Researcher: What surface does this minibinder cover on its target, a BON domain-containing protein from Rhodobacterales?

Target sequence: MPRNVWHRLREAEAVTVTRRLPVQFDLEARTEVATTGPVSLTRVAHQVRQDMWRGLQGVRGFSPAVRVELRTGGVCIIAGGRIDGAAPTEATLHRLQRLLESRAHQGRWLRHAALDPSARERGCACT

Starting binder: SSREQKEFDRKFDRKSDRAYRKFDREMNRKFGPGWTPGRSTPAQDEAELEFFRKYNRDFDRYQRDFERKFGID

Predicted structure:
């Protein structure tokens, strides 16, 4: 049953990547991030997912999920996932919210996801 | 230590950056300049899914190696 597989659910203006189906956000935080050009929603989702693991190590029973929705002038990032057992603590939620609101993380996510190849290549030389 | 953990993460980040750049070059070669991630023909979308399948296996290995070396919080 459990396998090291990620599910991608693709919609016209949204992508969700999730460890388990159905998508369930027992833990949930949101942020909206302005973009200067078009971005791959799938790449944003995977970048957020990876940083979420680094920021939330030790949360037991956690199955991550990230949904990215297209917005006028940007994207909405919804991150968190399913938690088997006890509800998430306020400390865990606060840590996730701080991650999503970090301008440094947001910048890296958008640069890696940029649809303009020149912007993706320049991201490796950021200051 | 936190310094050792950051260095471990940076090593994976360098590997990750190389993997993304290699994939982008391969896609440009195979489908021509002008392909874009996230908006693709079925063939391009399948190539992206395969890339992420392999990438996610490498990330899972990195997660296990991190946890073995530094313990679980």
């Amino acid at each position: 049953m459990p396998r090291n597989v990620w599910h991608r659910l693709r919609e016209a203006e949204a992508v969700t990547v999730t460890r388990r189906l159905p998508v369930q956000f027992d833990l949930e935080a949101r942020t909206e991030v302005a973009t200067t050009g078009p971005v791959s929603l799938t790449r944003v989702a995977h970048q957020v997912r990876q940083d979420m693991w680094r920021g939330l190590q030790g949360v037991r029973g956690f199955s991550p999920a990230v949904r990215v929705e297209l917005r006028t002038g940007g994207v909405c990032i919804i991150a968190g996932g399913r938690i088997d057992g006890a509800a998430p603590t306020e400390a865990t939620l606060h840590r996730l919210q701080r991650l999503l609101e970090s301008r440094a993380h947001q910048g890296r996510w958008l640069r890696h996801a940029a649809l303009d190849p020149s912007a993706r290549e320049r991201g490796c030389a950021c200051t | 230590s936190s310094r050792e953990q950051k260095e471990f993460d940076r090593k994976f980040d360098r590997k990750s950056d190389r993997a993304y750049r290699k994939f982008d070059r391969e896609m440009n070669r195979k489908f021509g300049p002008g392909w874009t991630p996230g908006r693709s023909t079925p063939a391009q979308d399948e190539a992206e899914l395969e890339f992420f399948r392999k990438y996610n296996r490498d990330f899972d290995r990195y997660q296990r190696d991190f946890e073995r070396k530094f313990g679980i919080d």

Modeller: It covers a largely helical, arginine-rich face, including target Arg43, Gln50, Trp53 and Arg54, and a neighbouring strand carrying Arg8 and Arg10. The binder lays two helices and their connecting loop across it. All the structures and outcomes we discuss are computed predictions, not measurements.

Researcher: Does changing binder Tyr55 to Ile and Phe66 to Gln disrupt association?

Modeller: Yes, predicted association weakens, so the starting design remains the current lead. Tyr55 packs against target Gln50 and hydrogen-bonds to it, whereas the shorter, nonpolar Ile hardly reaches it. Gln66 still rests on target Trp53 and hydrogen-bonds to Gln57, but binder Asp45 loses its salt bridge to target Arg8. Either substitution could be responsible.

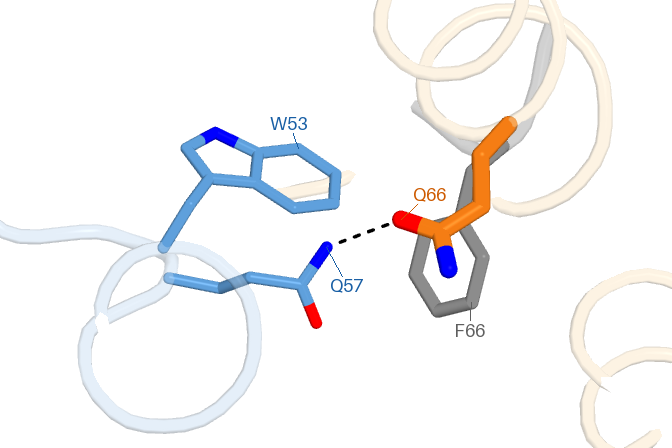
Binder Phe66 to Gln beside target Trp53 and Gln57, with the old side chain gray, the new one orange and target residues blue. Dashes in these pictures mark polar contacts in a single prediction; the description keeps to bonds found in a majority of the models.

Researcher: What would you anticipate from binder Asp9 to Asn with Gly38 to Asn?

Modeller: A predicted improvement, and both carry forward. Position 9 lies against target Arg54 either way. In the loop, Gly38's backbone hydrogen bond with target Arg10 gives way to one from Asn38 to the backbone of target Val39. That may seat the loop better, though neither substitution is tested alone.

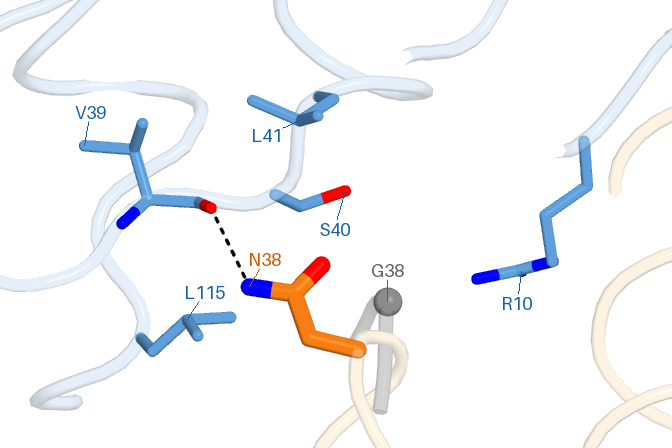
Binder Gly38 to Asn, with target Arg10, Val39, Ser40, Leu41 and Leu115.

Researcher: Is binder Ser40 to Leu beneficial, detrimental or neutral?

Modeller: Strongly beneficial in the prediction, and it joins the current lead. Ser40 has no steady target contact and Leu only grazes target Arg10, so direct contact hardly explains the gain. Elsewhere, binder Asp17 meets target His112, binder Tyr20 hydrogen-bonds to target Gln47, and binder Asn38 bonds to the backbone of target Leu41. Leucine may help indirectly by settling the loop.

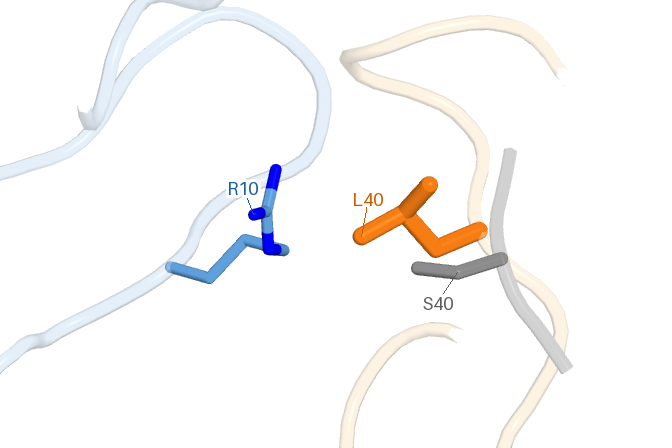
Binder Ser40 to Leu, with target Arg10.

Researcher: Do binder Asn9 to Glu and Asp45 to Gln disrupt association?

Modeller: Yes, modelled binding declines, and neither is kept. Glu9 still lies against target Arg54 but lacks the backbone hydrogen bond Asn9 makes there in the current lead. Neutral Gln45 gives up Asp45's salt bridges to target Arg8 and Arg10. Losing that charge pairing is a plausible cause, though the effects are not separated.

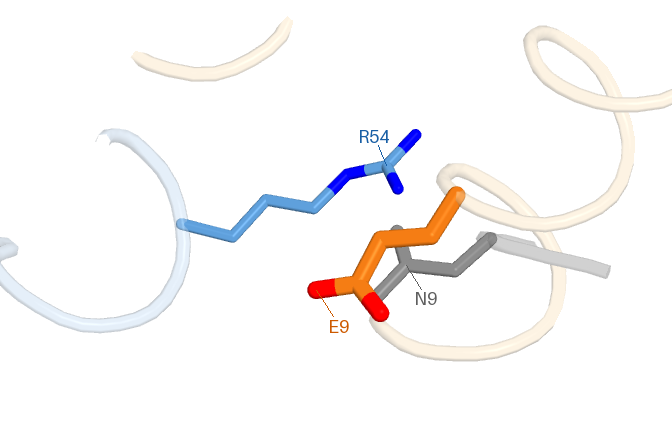
Binder Asn9 to Glu, with target Arg54.

Researcher: What would you expect from binder Glu48 to Val with Phe52 to Trp?

Modeller: A large predicted decline, so the current lead stands. Glu48 forms salt bridges with target Arg8 and Arg10 and a hydrogen bond with Thr42, none of which valine can make. The bulkier Trp52 keeps Phe52's contact with target Arg43 and His46 but loses Thr42. The whole binder shifts, perhaps from lost charge pairing, added bulk or both.

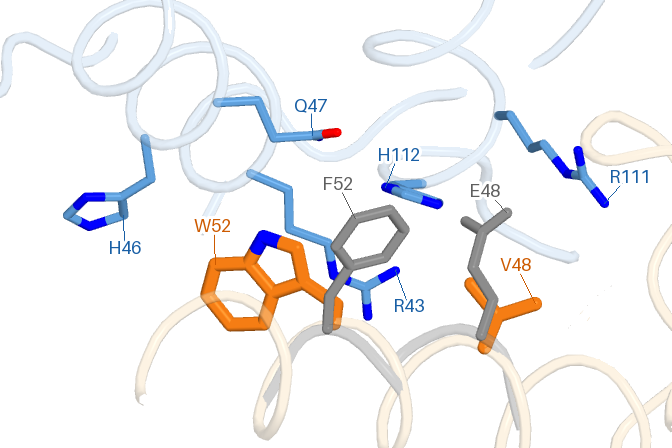
Binder Phe52 to Trp and Glu48 to Val, with the old binder laid onto the new pose near target Arg43, His46 and Gln47.

Researcher: How would you label binder Asp17 to Leu with Tyr62 to Trp?

Modeller: Beneficial, by prediction, and both enter the current lead. Leu17 keeps the contact with target His112, now offering its ring a nonpolar surface. Trp62 stays on target Trp53 and packs against Arg54, to which tyrosine had hydrogen-bonded. Binder Asp13 also gains a salt bridge to target Arg108. Better packing may contribute at either position.

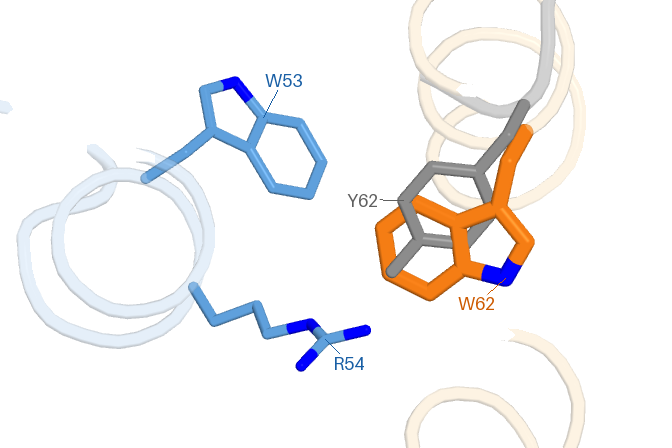
Binder Tyr62 to Trp, with target Trp53 and Arg54.

Researcher: Does binder Tyr20 to Lys disrupt association?

Modeller: Yes, severely in the model, and it is dropped. Tyr20 nestles against target Arg43, Gln47 and His112, hydrogen-bonding to Gln47. Lysine reaches the backbone of target Ala114, but abandons Gln47 and puts a positive charge beside Arg43. Repulsion and loss of the ring probably both matter.

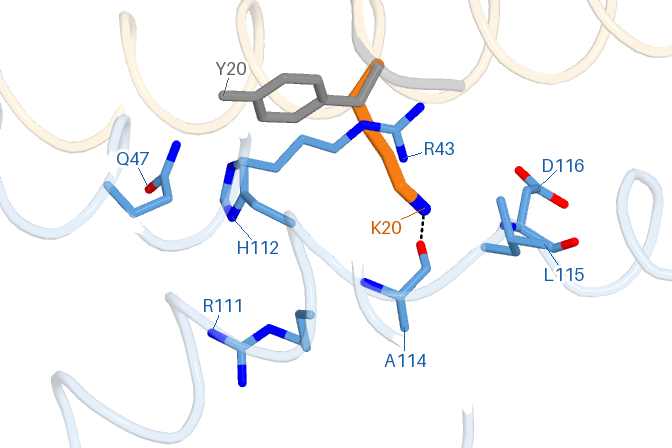
Binder Tyr20 to Lys, with target residues including Arg43, Gln47, His112 and Ala114.

Researcher: What do you anticipate for binder Asp73 to Gln?

Modeller: Essentially no change in predicted binding, so Asp73 stays. This terminal residue goes from having no stable partner to resting on target Gln57. A contact at a potentially mobile chain end may be worth little.

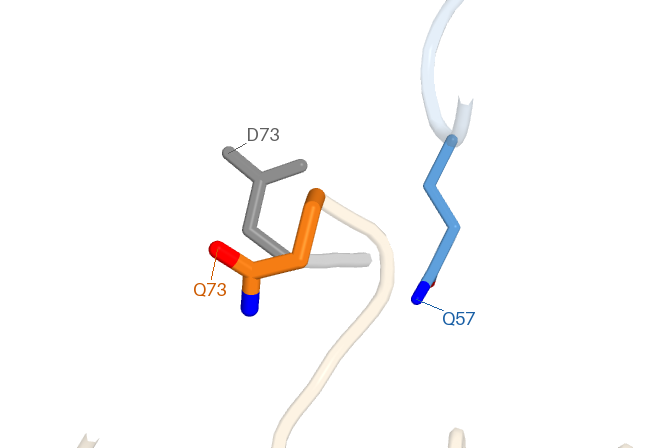
Binder Asp73 to Gln, with target Gln57.

Researcher: Which label fits binder Phe12 to Gln with Asn28 to Gln?

Modeller: Neutral, as modelled, and neither is retained. Phe12 only brushes target Gln50 and Arg54, and Gln12 just brushes Arg54. Position 28 loses a faint contact with target Ala119. Both seem peripheral, with little to lose.

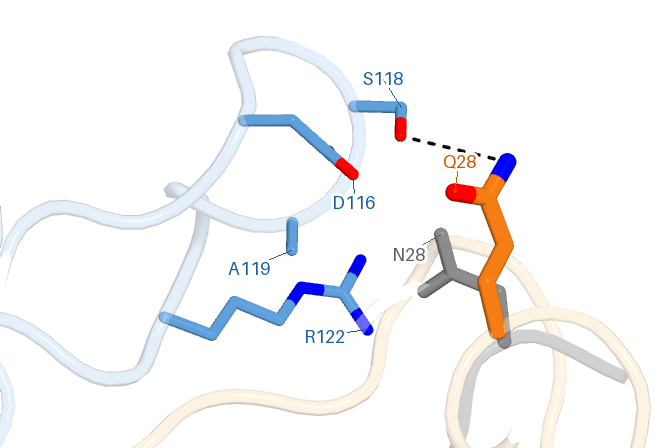
Binder Asn28 to Gln, with target Asp116, Ser118, Ala119 and Arg122.

Researcher: Is association disrupted by binder Leu40 to Val with Phe52 to Met?

Modeller: Yes, it is predicted to weaken, so the current lead holds. Val40 actually makes more contact with target Arg10 than leucine does. Flexible Met52 keeps target His46 and reaches Arg8, but leaves Thr42 and Arg43, while binder Tyr20 loses its hydrogen bond to target Gln47. The phenyl ring may fit better, although losing Leu40 could also account for the decline.

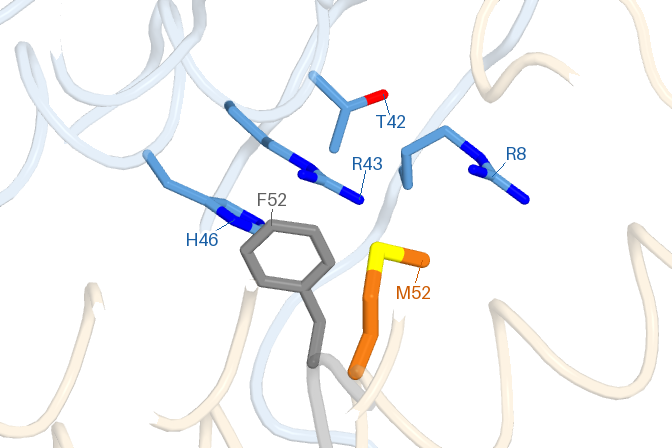
Binder Phe52 to Met, with target Arg8, Thr42, Arg43 and His46.

Researcher: If binder Trp35 goes to Val, what would you expect?

Modeller: About the same computed binding, and Trp35 remains. The large ring lies against target Leu115, while valine only skims Leu115 and Arg120. That loop contact appears dispensable.

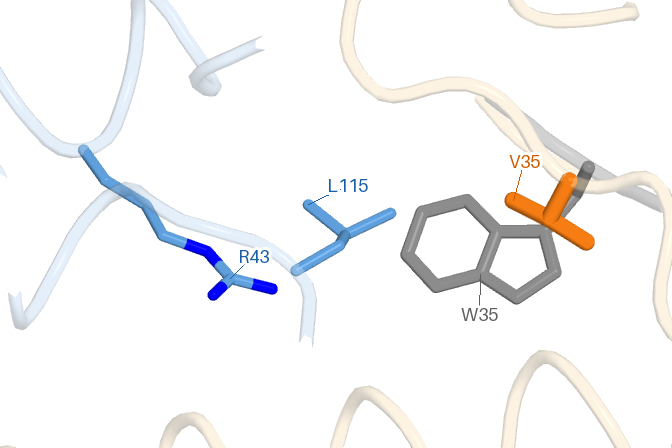
Binder Trp35 to Val, with target Arg43 and Leu115.

Researcher: Beneficial, detrimental or neutral for binder Asn28 to Trp?

Modeller: Neutral in the prediction, so it is not adopted. Asparagine scarcely reaches target Ala119, whereas tryptophan packs against Ala119 and Arg120. As glutamine also made no evident difference here, this position seems tolerant of size.

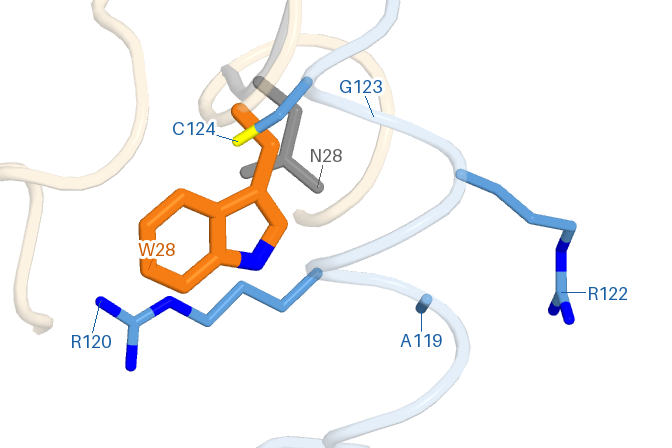
Binder Asn28 to Trp, with target residues including Ala119, Arg120 and Arg122.

Researcher: Does binder Phe59 to His disrupt association?

Modeller: No, modelled association is unaffected, and Phe59 stays. Histidine preserves the ring's packing against target Gln50 and adds a hydrogen bond to Arg49. Binder Asn9 meanwhile loses its backbone hydrogen bond with target Arg54, so gains and losses may cancel.

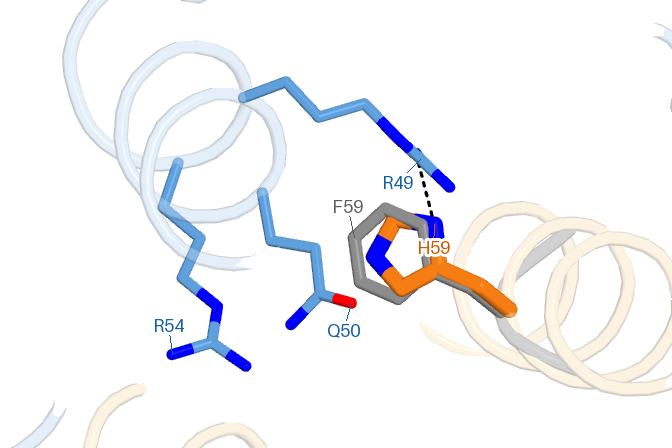
Binder Phe59 to His, with target Arg49, Gln50 and Arg54.

Researcher: What outcome would you anticipate for binder Phe23 to Trp with Arg39 to Met?

Modeller: Essentially no predicted change, and neither carries forward. Trp23 turns a glancing contact with target Arg43 into packing, without evident benefit. Position 39 has no lasting target contact as either residue.

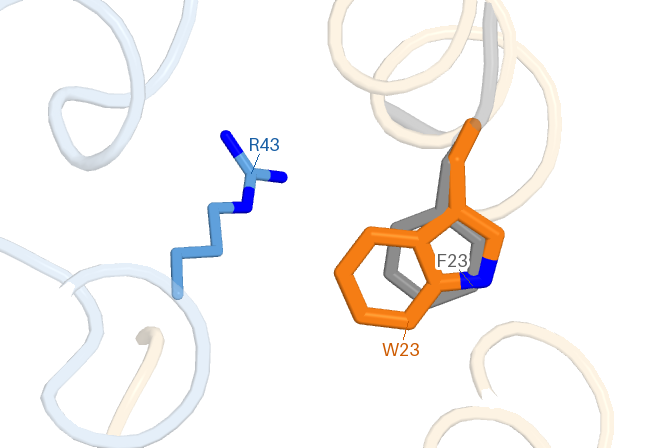
Binder Phe23 to Trp, with target Arg43.

Researcher: Which label goes to binder Pro33 to Trp with Asp73 to Thr?

Modeller: Neutral, as computed, leaving the current lead unchanged. Pro33 hardly meets target Arg120, while Trp33 spreads over Ala119, Arg120 and Gly123 and adds a backbone hydrogen bond with Arg120. Position 73 remains unengaged. More contact along this edge seems to add little.

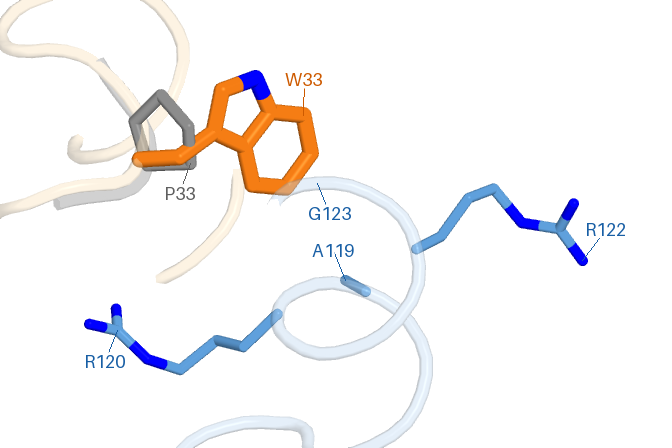
Binder Pro33 to Trp, with target Ala119, Arg120, Arg122 and Gly123.

Researcher: Do binder Asn9 to Phe and Asp60 to Glu disrupt association?

Modeller: No, predicted association is about the same, and neither is kept. Phe9 stays against target Arg54, trading the backbone hydrogen bond for contact with target Trp53, while binder Trp62 loses its packing against Arg54. These changes may offset each other. Glu60 retains aspartate's charge and its contact with target Asn4.

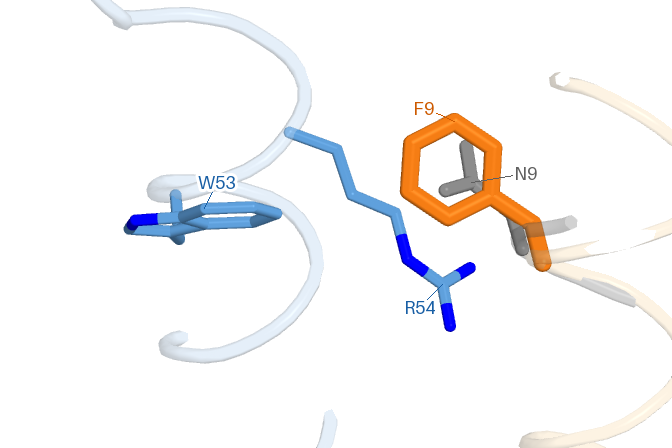
Binder Asn9 to Phe, with target Trp53 and Arg54.

Researcher: Which design ranks best overall?

Modeller: The one combining binder Asp9 to Asn, Asp17 to Leu, Gly38 to Asn, Ser40 to Leu and Tyr62 to Trp. Its predicted binding is far better than the starting design's, and its interface is modelled with confidence.

Its sequence: SSREQKEFNRKFDRKSLRAYRKFDREMNRKFGPGWTPNRLTPAQDEAELEFFRKYNRDFDRWQRDFERKFGID

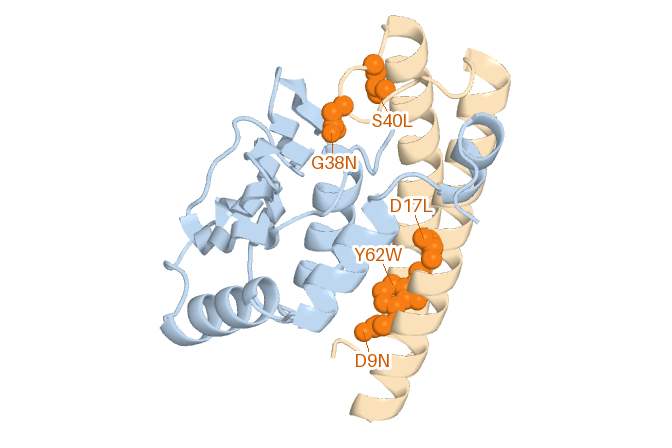
The final complex, with the target pale blue, the binder pale orange and side chains that differ from the start as orange spheres.

Researcher: So what does this target want from a binder?

Modeller: The predictions favor acidic side chains facing its arginines, with aromatic rings packed between. Binder Asp45 and Glu48 pair with target Arg8 and Arg10, binder Asp24 with target Arg43, and binder Asp13 with target Arg54 and Arg108. Among the binder's rings, Tyr20 has the clearest support, packing and hydrogen-bonding at target Gln47. Binder Phe52 by target His46, Tyr55 by target Gln50, and Trp62 and Phe66 by target Trp53 also appear favored, as does nonpolar Leu17 by target His112, though that evidence comes from paired substitutions.

In the binder's loop, the predictions strongly favor leucine over serine at position 40, and possibly an amide at 38 that can reach the target backbone. They argue against lysine beside target Arg43, and more tentatively against removing the acids at binder positions 45 and 48 or replacing Phe52 with Trp or Met. Extra bulk at binder positions 23, 28 and 33 adds contact without improving predicted binding.